# Recognition of a sulfur relay protein by an antibody Fv

The surface covered by this antibody was mostly helical, with a few loop residues alongside. Acidic and basic side chains lay close together there, interspersed with methionine, tryptophan and aliphatic residues. It belonged to a bacterial sulfur relay protein of the TusE/DsrC/DsvC family, and the binder was an Fv of one heavy-chain and one light-chain variable domain.

Target sequence: MPTIEHNGSSFTVDEDGFLTRGMEEWNEHWIDYVKGVEGIGDLTDEHRKVIDTLQDYYKKNGIAPMVRILSKTTGFPLKRIYELFPSGPGKGACKMAGLPKPTGCV

Starting design: VH: QVQLVQSGAEVKKPGSSVKVSCKASGGTFSDYYVSWVRQAPGQGLEWMGGIRPIFGTANYAQKFQGRVTITADESTSTAYMELSSLRSEDTAVYYCARTTFFTRWSGMDVWGQGTTVTVSS VL: QSVLTQPPSVSEAPRQRVTISCSGSSSNIGYRPVNWYQQLPGKAPKLLIYYSNNRASGVSDRFSGSKSGTSASLAISGLQSEDEADYYCAAVNVNTNDTVFGGGTQLTVL

Computed backbone of the complex, before any changes:
């Protein structure tokens, strides 16, 4: 599996760029790496709220939330979530949060 | 709802160690971050470090690196903070606190009642 | 000296509005969310504001937070005697990964 080096951290990723060990391998340098790859500008407190919400939901439920649940829990309209993460909640936000690749359509 | 209950007050001599416990109830202890924060008399809050109990990985403030050890026991839902080589400057109230989310960005939303540690000769 | 700078004390009359400032740097407030804590005398701190402008559960809408650049502000409107407390800002430092607190602000309601 490919290894990525970023800011002194080493990450093991799958062919779609998701952390193979998920949140266990996750740290804040992973955010900076994914930010660059996804072309996201300055990360804001709103981006961080989405990431925290995704991580918390996954820890409690063992799966990523549906986008409507993510919208309700963060308090952000769906449109805002896509503005924050142009690749969407699956490829963008879940990847940055260190969640496994979502199964099905997120 | 998560509640954090800490061990009782301690009086220690310089050069010794103290170990404070923090027991969680009413929630999933191992899923989040537990921090330790101290407050010397008349002073502000000072973060010492914390632990993610699910992974057993601890982080320490640079000031305390080498003197503090933070551990967790999932089976008893208890976190521990041990501070060694005590000095009079370590006299403080020691708090444990939980962050609702995996990260620490959202702050510490549940706090223990505090444990007074007095270091005197 | 605190990494985050707060005024040591502020005071204002009942029913008025007060703001408490918190000044940091690009390595903390400028890059990470700010959280605010209230500490009543003899009590553990209580989370008031998270993600810079979100009220914690059960916190009155008289409390609000804002952030601009490397500075943050806590506003308390309709001041009541129960608001007399110490107030702390906090953020995570991106370089050290430490949580850093302001020095605290003692609020007096005159």
């Amino acid at each position: 599996m490919p290894t990525i080096e970023h800011n002194g951290s080493s990450f093991t990723v799958d062919e779609d760029g998701f952390l193979t060990r998920g949140m266990e391998e996750w740290n804040e340098h992973w955010i900076d790496y994914v930010k660059g790859v996804e072309g996201i500008g300055d990360l804001t407190d709103e981006h961080r709220k989405v990431i925290d919400t995704l991580q918390d939901y996954y820890k409690k439920n063992g799966i990523a939330p549906m986008v409507r649940i993510l919208s309700k829990t963060t308090g952000f309209p769906l449109k805002r979530i896509y503005e924050l993460f142009p690749s969407g909640p699956g490829k963008g936000a879940c990847k940055m949060a260190g969640l496994p690749k979502p199964t099905g359509c997120v | 709802q998560v509640q954090l209950v800490q061990s009782g007050a301690e009086v220690k001599k310089p050069g010794s160690s103290v170990k404070v416990s923090c027991k969680a109830s009413g929630g999933t202890f191992s899923d989040y971050y537990v921090s330790w924060v101290r407050q010397a008399p008349g002073q502000g809050l000072e973060w010492m470090g914390g632990i993610r109990p699910i992974f057993g990985t601890a982080n320490y403030a640079q000031k305390f690196q080498g003197r503090v050890t933070i551990t967790a026991d999932e089976s008893t839902s208890t976190a521990y903070m041990e501070l060694s080589s005590l000095r009079s400057e370590d006299t403080a109230v020691y708090y444990c606190a939980r962050t609702t989310f995996f990260t620490r960005w959202s702050g510490m939303d549940v706090w223990g009642q505090g444990t007074t540690v007095t270091v005197s000769s | 000296q605190s990494v985050l700078t707060q005024p040591p004390s502020v005071s204002e009359a009942p029913r008025q509005r007060v703001t408490i400032s918190c000044s940091g740097s690009s390595s903390n407030i400028g890059y990470r969310p700010v959280n605010w804590y209230q500490q009543l005398p003899g009590k553990a701190p209580k989370l008031l504001i998270y993600y810079s402008n979100n009220r914690a559960s059960g916190v009155s809408d008289r409390f609000s937070g804002s952030k601009s650049g490397t500075s943050a502000s806590l506003a308390i409107s309709g001041l009541q005697s129960e608001d007399e407390a110490d107030y702390y800002c906090a953020a995570v430092n991106v370089n050290t990964n430490d949580t850093v607190f302001g020095g605290g602000t003692q609020l007096t309601v005159l």

All structures here were computed, and every effect on binding is a prediction drawn from them, not a measurement. Residues are numbered sequentially along each chain, not by an antibody numbering scheme. Each trial was made on the working design, the best found up to that point, and compared with it.

## The heavy-chain CDR-H1 and CDR-H2 loops

The first trial made the heavy-chain change D31N in CDR-H1. The starting design had no reliable placement on the target, so no contacts could be assigned to the aspartate. The model suggested that D31N hindered recognition of the target. The variant also lacked a dependable pose, leaving no structural explanation, and the starting design was kept.

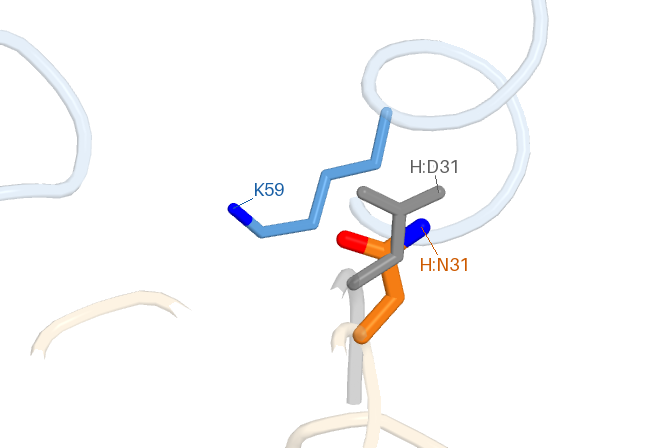
Heavy-chain D31N near target K59, with the old side chain in gray, the new one in orange and the target in blue. These views use one predicted model apiece and draw its polar contacts as dashes; the description keeps to bonds found in a majority of the models.

The second trial replaced the same aspartate, still without known partners, through heavy-chain D31Y. Under this change, the predicted affinity moved upward. The complex now had a credible pose, in which the tyrosine lay against target K59. An aromatic ring can cover the hydrocarbon stem of a lysine, which may explain why tyrosine helped where the small, polar asparagine had not. D31Y entered the working design.

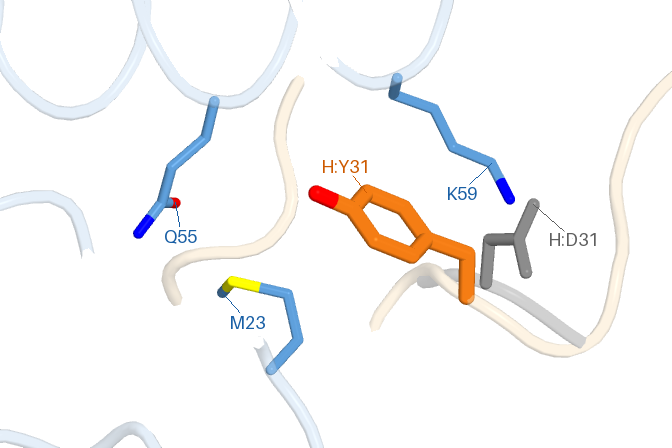
Heavy-chain D31Y with target M23, Q55 and K59, the old binder superimposed on the new pose.

In the third trial, heavy-chain F55Y added a hydroxyl to a CDR-H2 ring that rested on target M23 and E24. With F55Y applied, predicted binding was greatly reduced. The Fv could no longer be placed with confidence. The ring may have occupied a spot with little room for an extra oxygen, or no way to satisfy it with a hydrogen bond. Phenylalanine was retained.

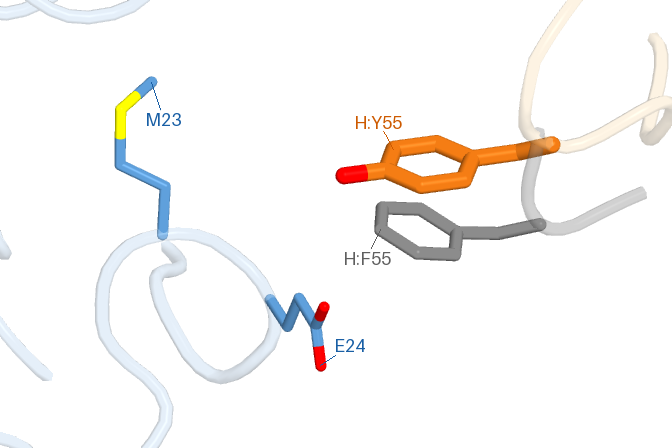
Heavy-chain F55Y beside target M23 and E24.

## CDR-H3 and the neighboring CDR-L1

The fourth trial combined heavy-chain F101R and W105D, both in CDR-H3. F101 had lain against target D52 and D56, while W105 touched target E28, I31, R48 and D52 and hydrogen-bonded to D52. The pair was predicted to be a major setback. No reliable pose remained, and it was discarded. Two large rings had gone at once, and the new aspartate may have faced acidic neighbors, but this trial could not apportion the loss.

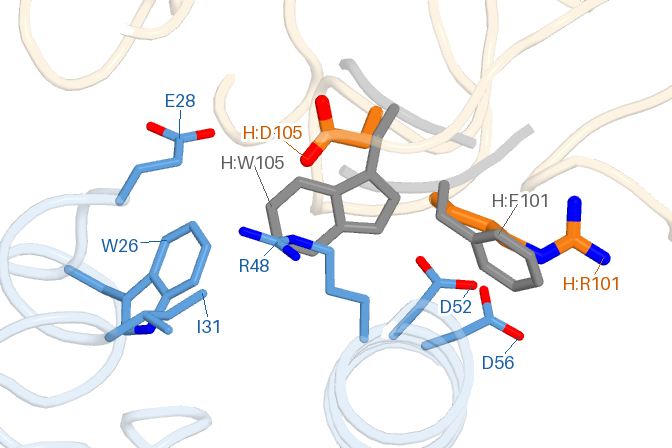
Heavy-chain F101R and W105D with target W26, E28, I31, R48, D52 and D56.

The fifth trial made light-chain P33L in CDR-L1, where the proline sat against target D45 and R48. The model suggested that P33L severely hindered recognition. The variant had no settled position on the target. Proline is compact and restricts the backbone, so leucine may have crowded the contact or loosened the loop. The proline stayed.

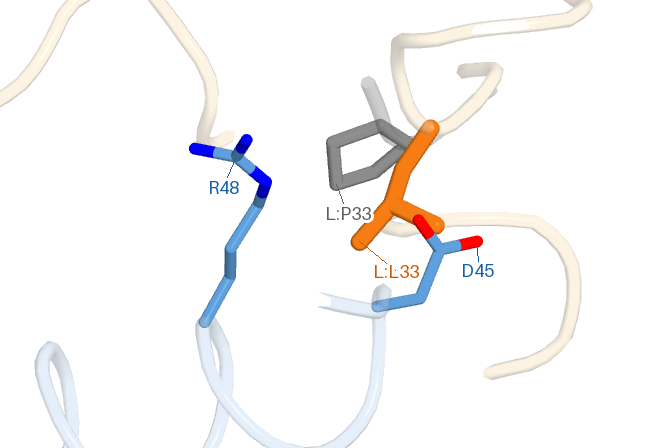
Light-chain P33L with target D45 and R48, the variant superimposed on the earlier pose.

The sixth trial paired heavy-chain W105D with light-chain P33Y. It removed both the tryptophan that spanned target E28, I31, R48 and D52 and the proline beside target D45 and R48. Under these changes, the computed affinity moved sharply downward. Placement was again uncertain, and neither change was kept. Both original residues had touched R48, so the fit around it may have suffered from two sides, although either change could have been responsible.

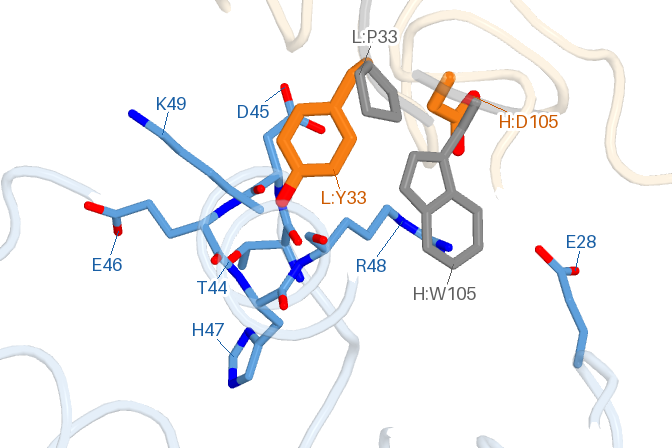
Heavy-chain W105D and light-chain P33Y with target E28 and T44 through K49, the variant superimposed on the earlier pose.

The seventh trial applied heavy-chain F101R alone, replacing the ring that lay on target D52 and D56. With this change, binding was predicted to be much weaker. No trustworthy pose emerged, and F101 was retained. Arginine might seem a natural partner for two aspartates, but the flat shape of phenylalanine apparently mattered more than complementary charge. This change alone was enough for a loss of the kind seen in the fourth trial.

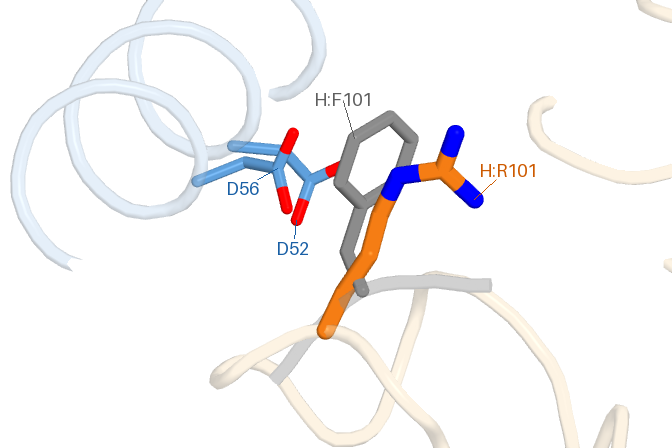
Heavy-chain F101R beside target D52 and D56.

The eighth trial joined heavy-chain F102D and S106R. F102 had nestled against target M23 and W26, whereas S106 only grazed target D52. In the model, the combination was a large setback. It yielded no dependable complex and was dropped. A carboxylate is a poor match for methionine and tryptophan, and the long arginine may have lacked room, but their effects could not be separated.

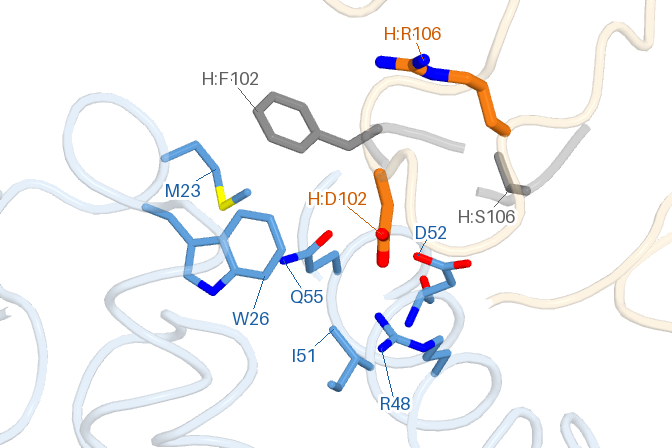
Heavy-chain F102D and S106R with target M23, W26, R48, I51, D52 and Q55, the variant superimposed on the earlier pose.

The ninth trial made heavy-chain F102T by itself, exchanging the ring on target M23 and W26 for a small, uncharged side chain. The model suggested that F102T strongly hindered recognition. Once more the binder lacked a well-defined pose. Since no charge had been introduced, the loss of broad nonpolar contact was the likely cause. The working design still differed from the start only by heavy-chain D31Y.

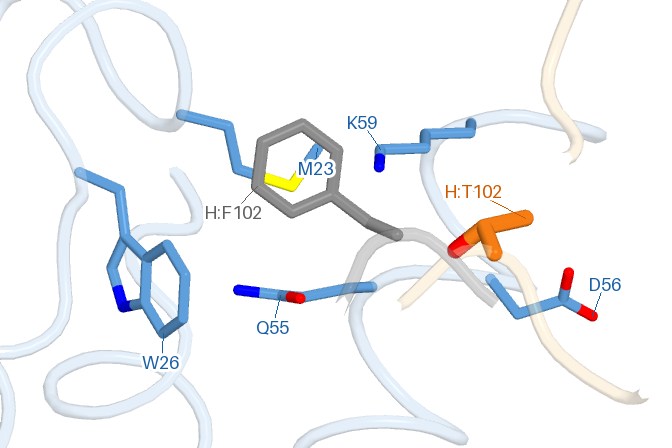
Heavy-chain F102T with target M23, W26, Q55, D56 and K59.

## The light-chain loops and the charged surface

The tenth trial introduced light-chain V92Y in CDR-L3, where valine had made no consistent contact with the target. Under V92Y, the predicted affinity moved sharply upward. The tyrosine reached target E28, and heavy-chain Y31 gained a contact with target M23. The longer side chain plausibly bridged a gap that valine could not, and may have helped seat the whole Fv. V92Y was carried forward.

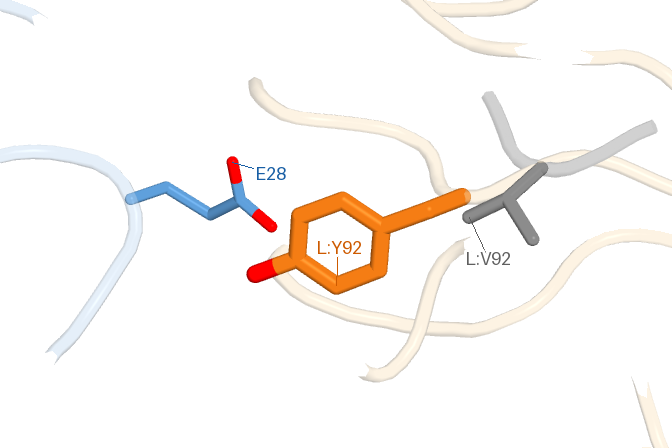
Light-chain V92Y beside target E28.

The eleventh trial combined light-chain G30R in CDR-L1 with light-chain N54D in CDR-L2. The glycine had no steady partner on the target, and the asparagine hydrogen-bonded to target K49. With both applied, predicted binding was enhanced. Light-chain D54 formed a salt bridge with K49, while R30 made no lasting contact and heavy-chain Y31 lost its contact with target M23. Adding charge attraction to an existing polar contact was the most evident explanation, but neither change was tested alone. Both joined the working design.

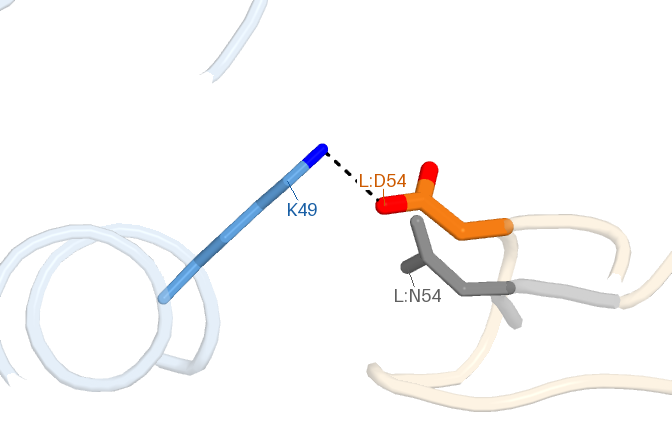
Light-chain N54D beside target K49.

## Heavy-chain and light-chain contacts across the site

The twelfth trial paired heavy-chain F55V with light-chain Y51G. F55 had covered target M23 and E24, and Y51, in CDR-L2, had lain along target K49 and D52 while hydrogen-bonding to D52. Together the changes were predicted to be a severe setback. The variant could not be positioned reliably and was set aside. Removing rings from two separate parts of the interface probably cost too much contact, though the share of each was unknown.

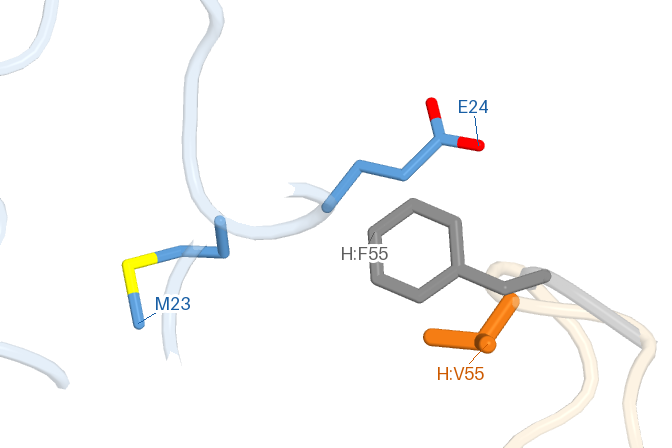
Heavy-chain F55V with target M23 and E24, the variant superimposed on the earlier pose.

The thirteenth trial made light-chain R32S in CDR-L1. The arginine had formed a salt bridge with target E28 and also lay against target R48, close to its like charge. The model suggested that R32S hindered recognition. Serine only brushed target D45 and R48. Elsewhere, heavy-chain Y31 regained target M23, heavy-chain Y32 hydrogen-bonded to target K59, and heavy-chain R52 met target W26. The lost salt bridge and packing evidently outweighed those additions and any relief of repulsion, so the arginine was kept.

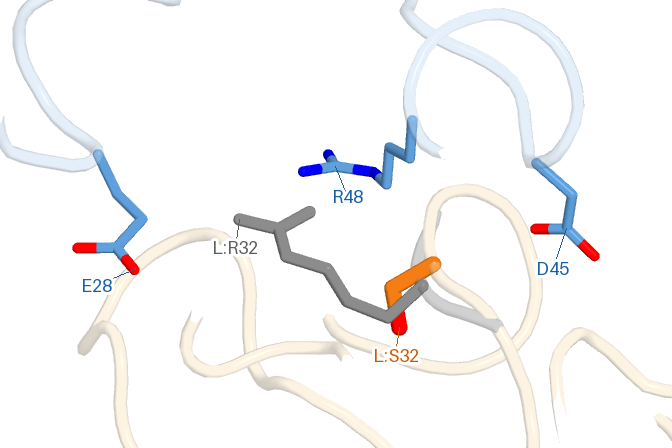
Light-chain R32S with target E28, D45 and R48.

The fourteenth trial returned to the ring on target M23 and W26 with heavy-chain F102A. Under this change, the computed affinity moved steeply downward. A pose survived, but alanine made only glancing contact with target M23 and Q55 and no longer reached W26. Heavy-chain Y31 picked up M23 without making good the loss. As with threonine, a small side chain seemed unable to cover this nonpolar patch, and F102 remained.

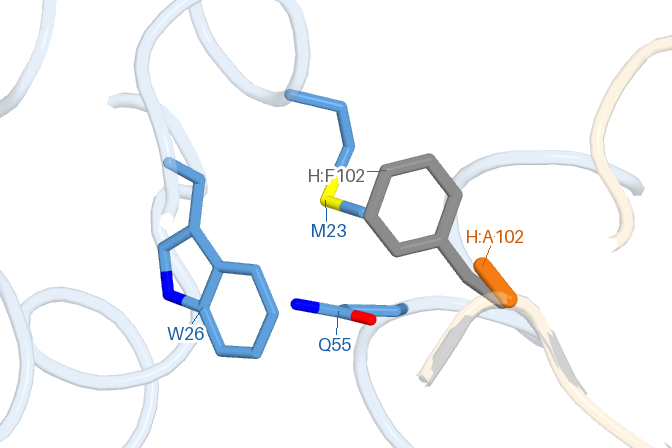
Heavy-chain F102A with target M23, W26 and Q55.

The fifteenth trial made light-chain Y51P, replacing the tyrosine that lay on target K49 and D52 and hydrogen-bonded to the latter. With Y51P applied, predicted binding was greatly reduced. No convincing pose was found, and the change was rejected. Proline offered neither the aromatic face nor the hydroxyl, and it may also have distorted CDR-L2.

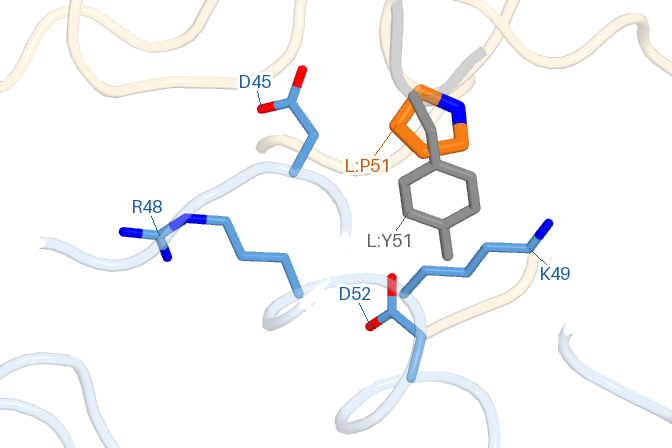
Light-chain Y51P with target D45, R48, K49 and D52, the variant superimposed on the earlier pose.

## The interface as a whole

The best design was the one from the eleventh trial, carrying heavy-chain D31Y and light-chain G30R, V92Y and N54D. It was predicted to bind far better than the start, and its interface was modeled with confidence.

Final design: VH: QVQLVQSGAEVKKPGSSVKVSCKASGGTFSYYYVSWVRQAPGQGLEWMGGIRPIFGTANYAQKFQGRVTITADESTSTAYMELSSLRSEDTAVYYCARTTFFTRWSGMDVWGQGTTVTVSS VL: QSVLTQPPSVSEAPRQRVTISCSGSSSNIRYRPVNWYQQLPGKAPKLLIYYSNDRASGVSDRFSGSKSGTSASLAISGLQSEDEADYYCAAYNVNTNDTVFGGGTQLTVL

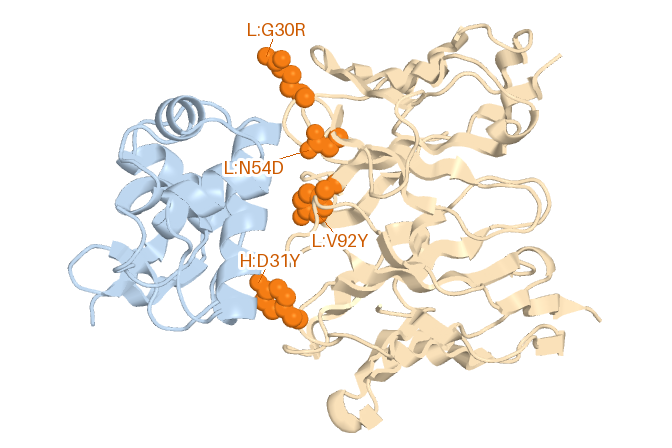
The final complex, with the target in pale blue, the binder in pale orange and the side chains that differ from the start as orange spheres.

The predictions favored aromatic side chains at the core of this interface, despite the target's many charges. Heavy-chain F102 covered target M23 and W26, F55 covered M23 and E24, F101 lay on D52 and D56, and Y31 lay on K59. Target D52 accepted hydrogen bonds from heavy-chain T103 and W105 and light-chain Y51. Heavy-chain W105 had the broadest contacts, although it was never changed alone. Tyrosine was also favored at light-chain 92, but its contact with target E28 was not among those of the final model, so its role remained uncertain.

On the light-chain side, the predictions favored the compact P33 against target D45 and R48, together with well-placed opposite charges. Light-chain R32 paired with target E28, D54 with K49, and the framework residue K67 with D45. Light-chain S52 and the backbone hydrogen bond between light-chain Y31 and target R48 added polar contacts, the former to target D45, though neither position was varied.

The changes to avoid, by these predictions, were shrinking heavy-chain F102 or light-chain R32, replacing light-chain Y51 with proline, enlarging light-chain P33, adding a hydroxyl to heavy-chain F55, and trading heavy-chain F101 for a charge merely because its neighbors on the target were acidic.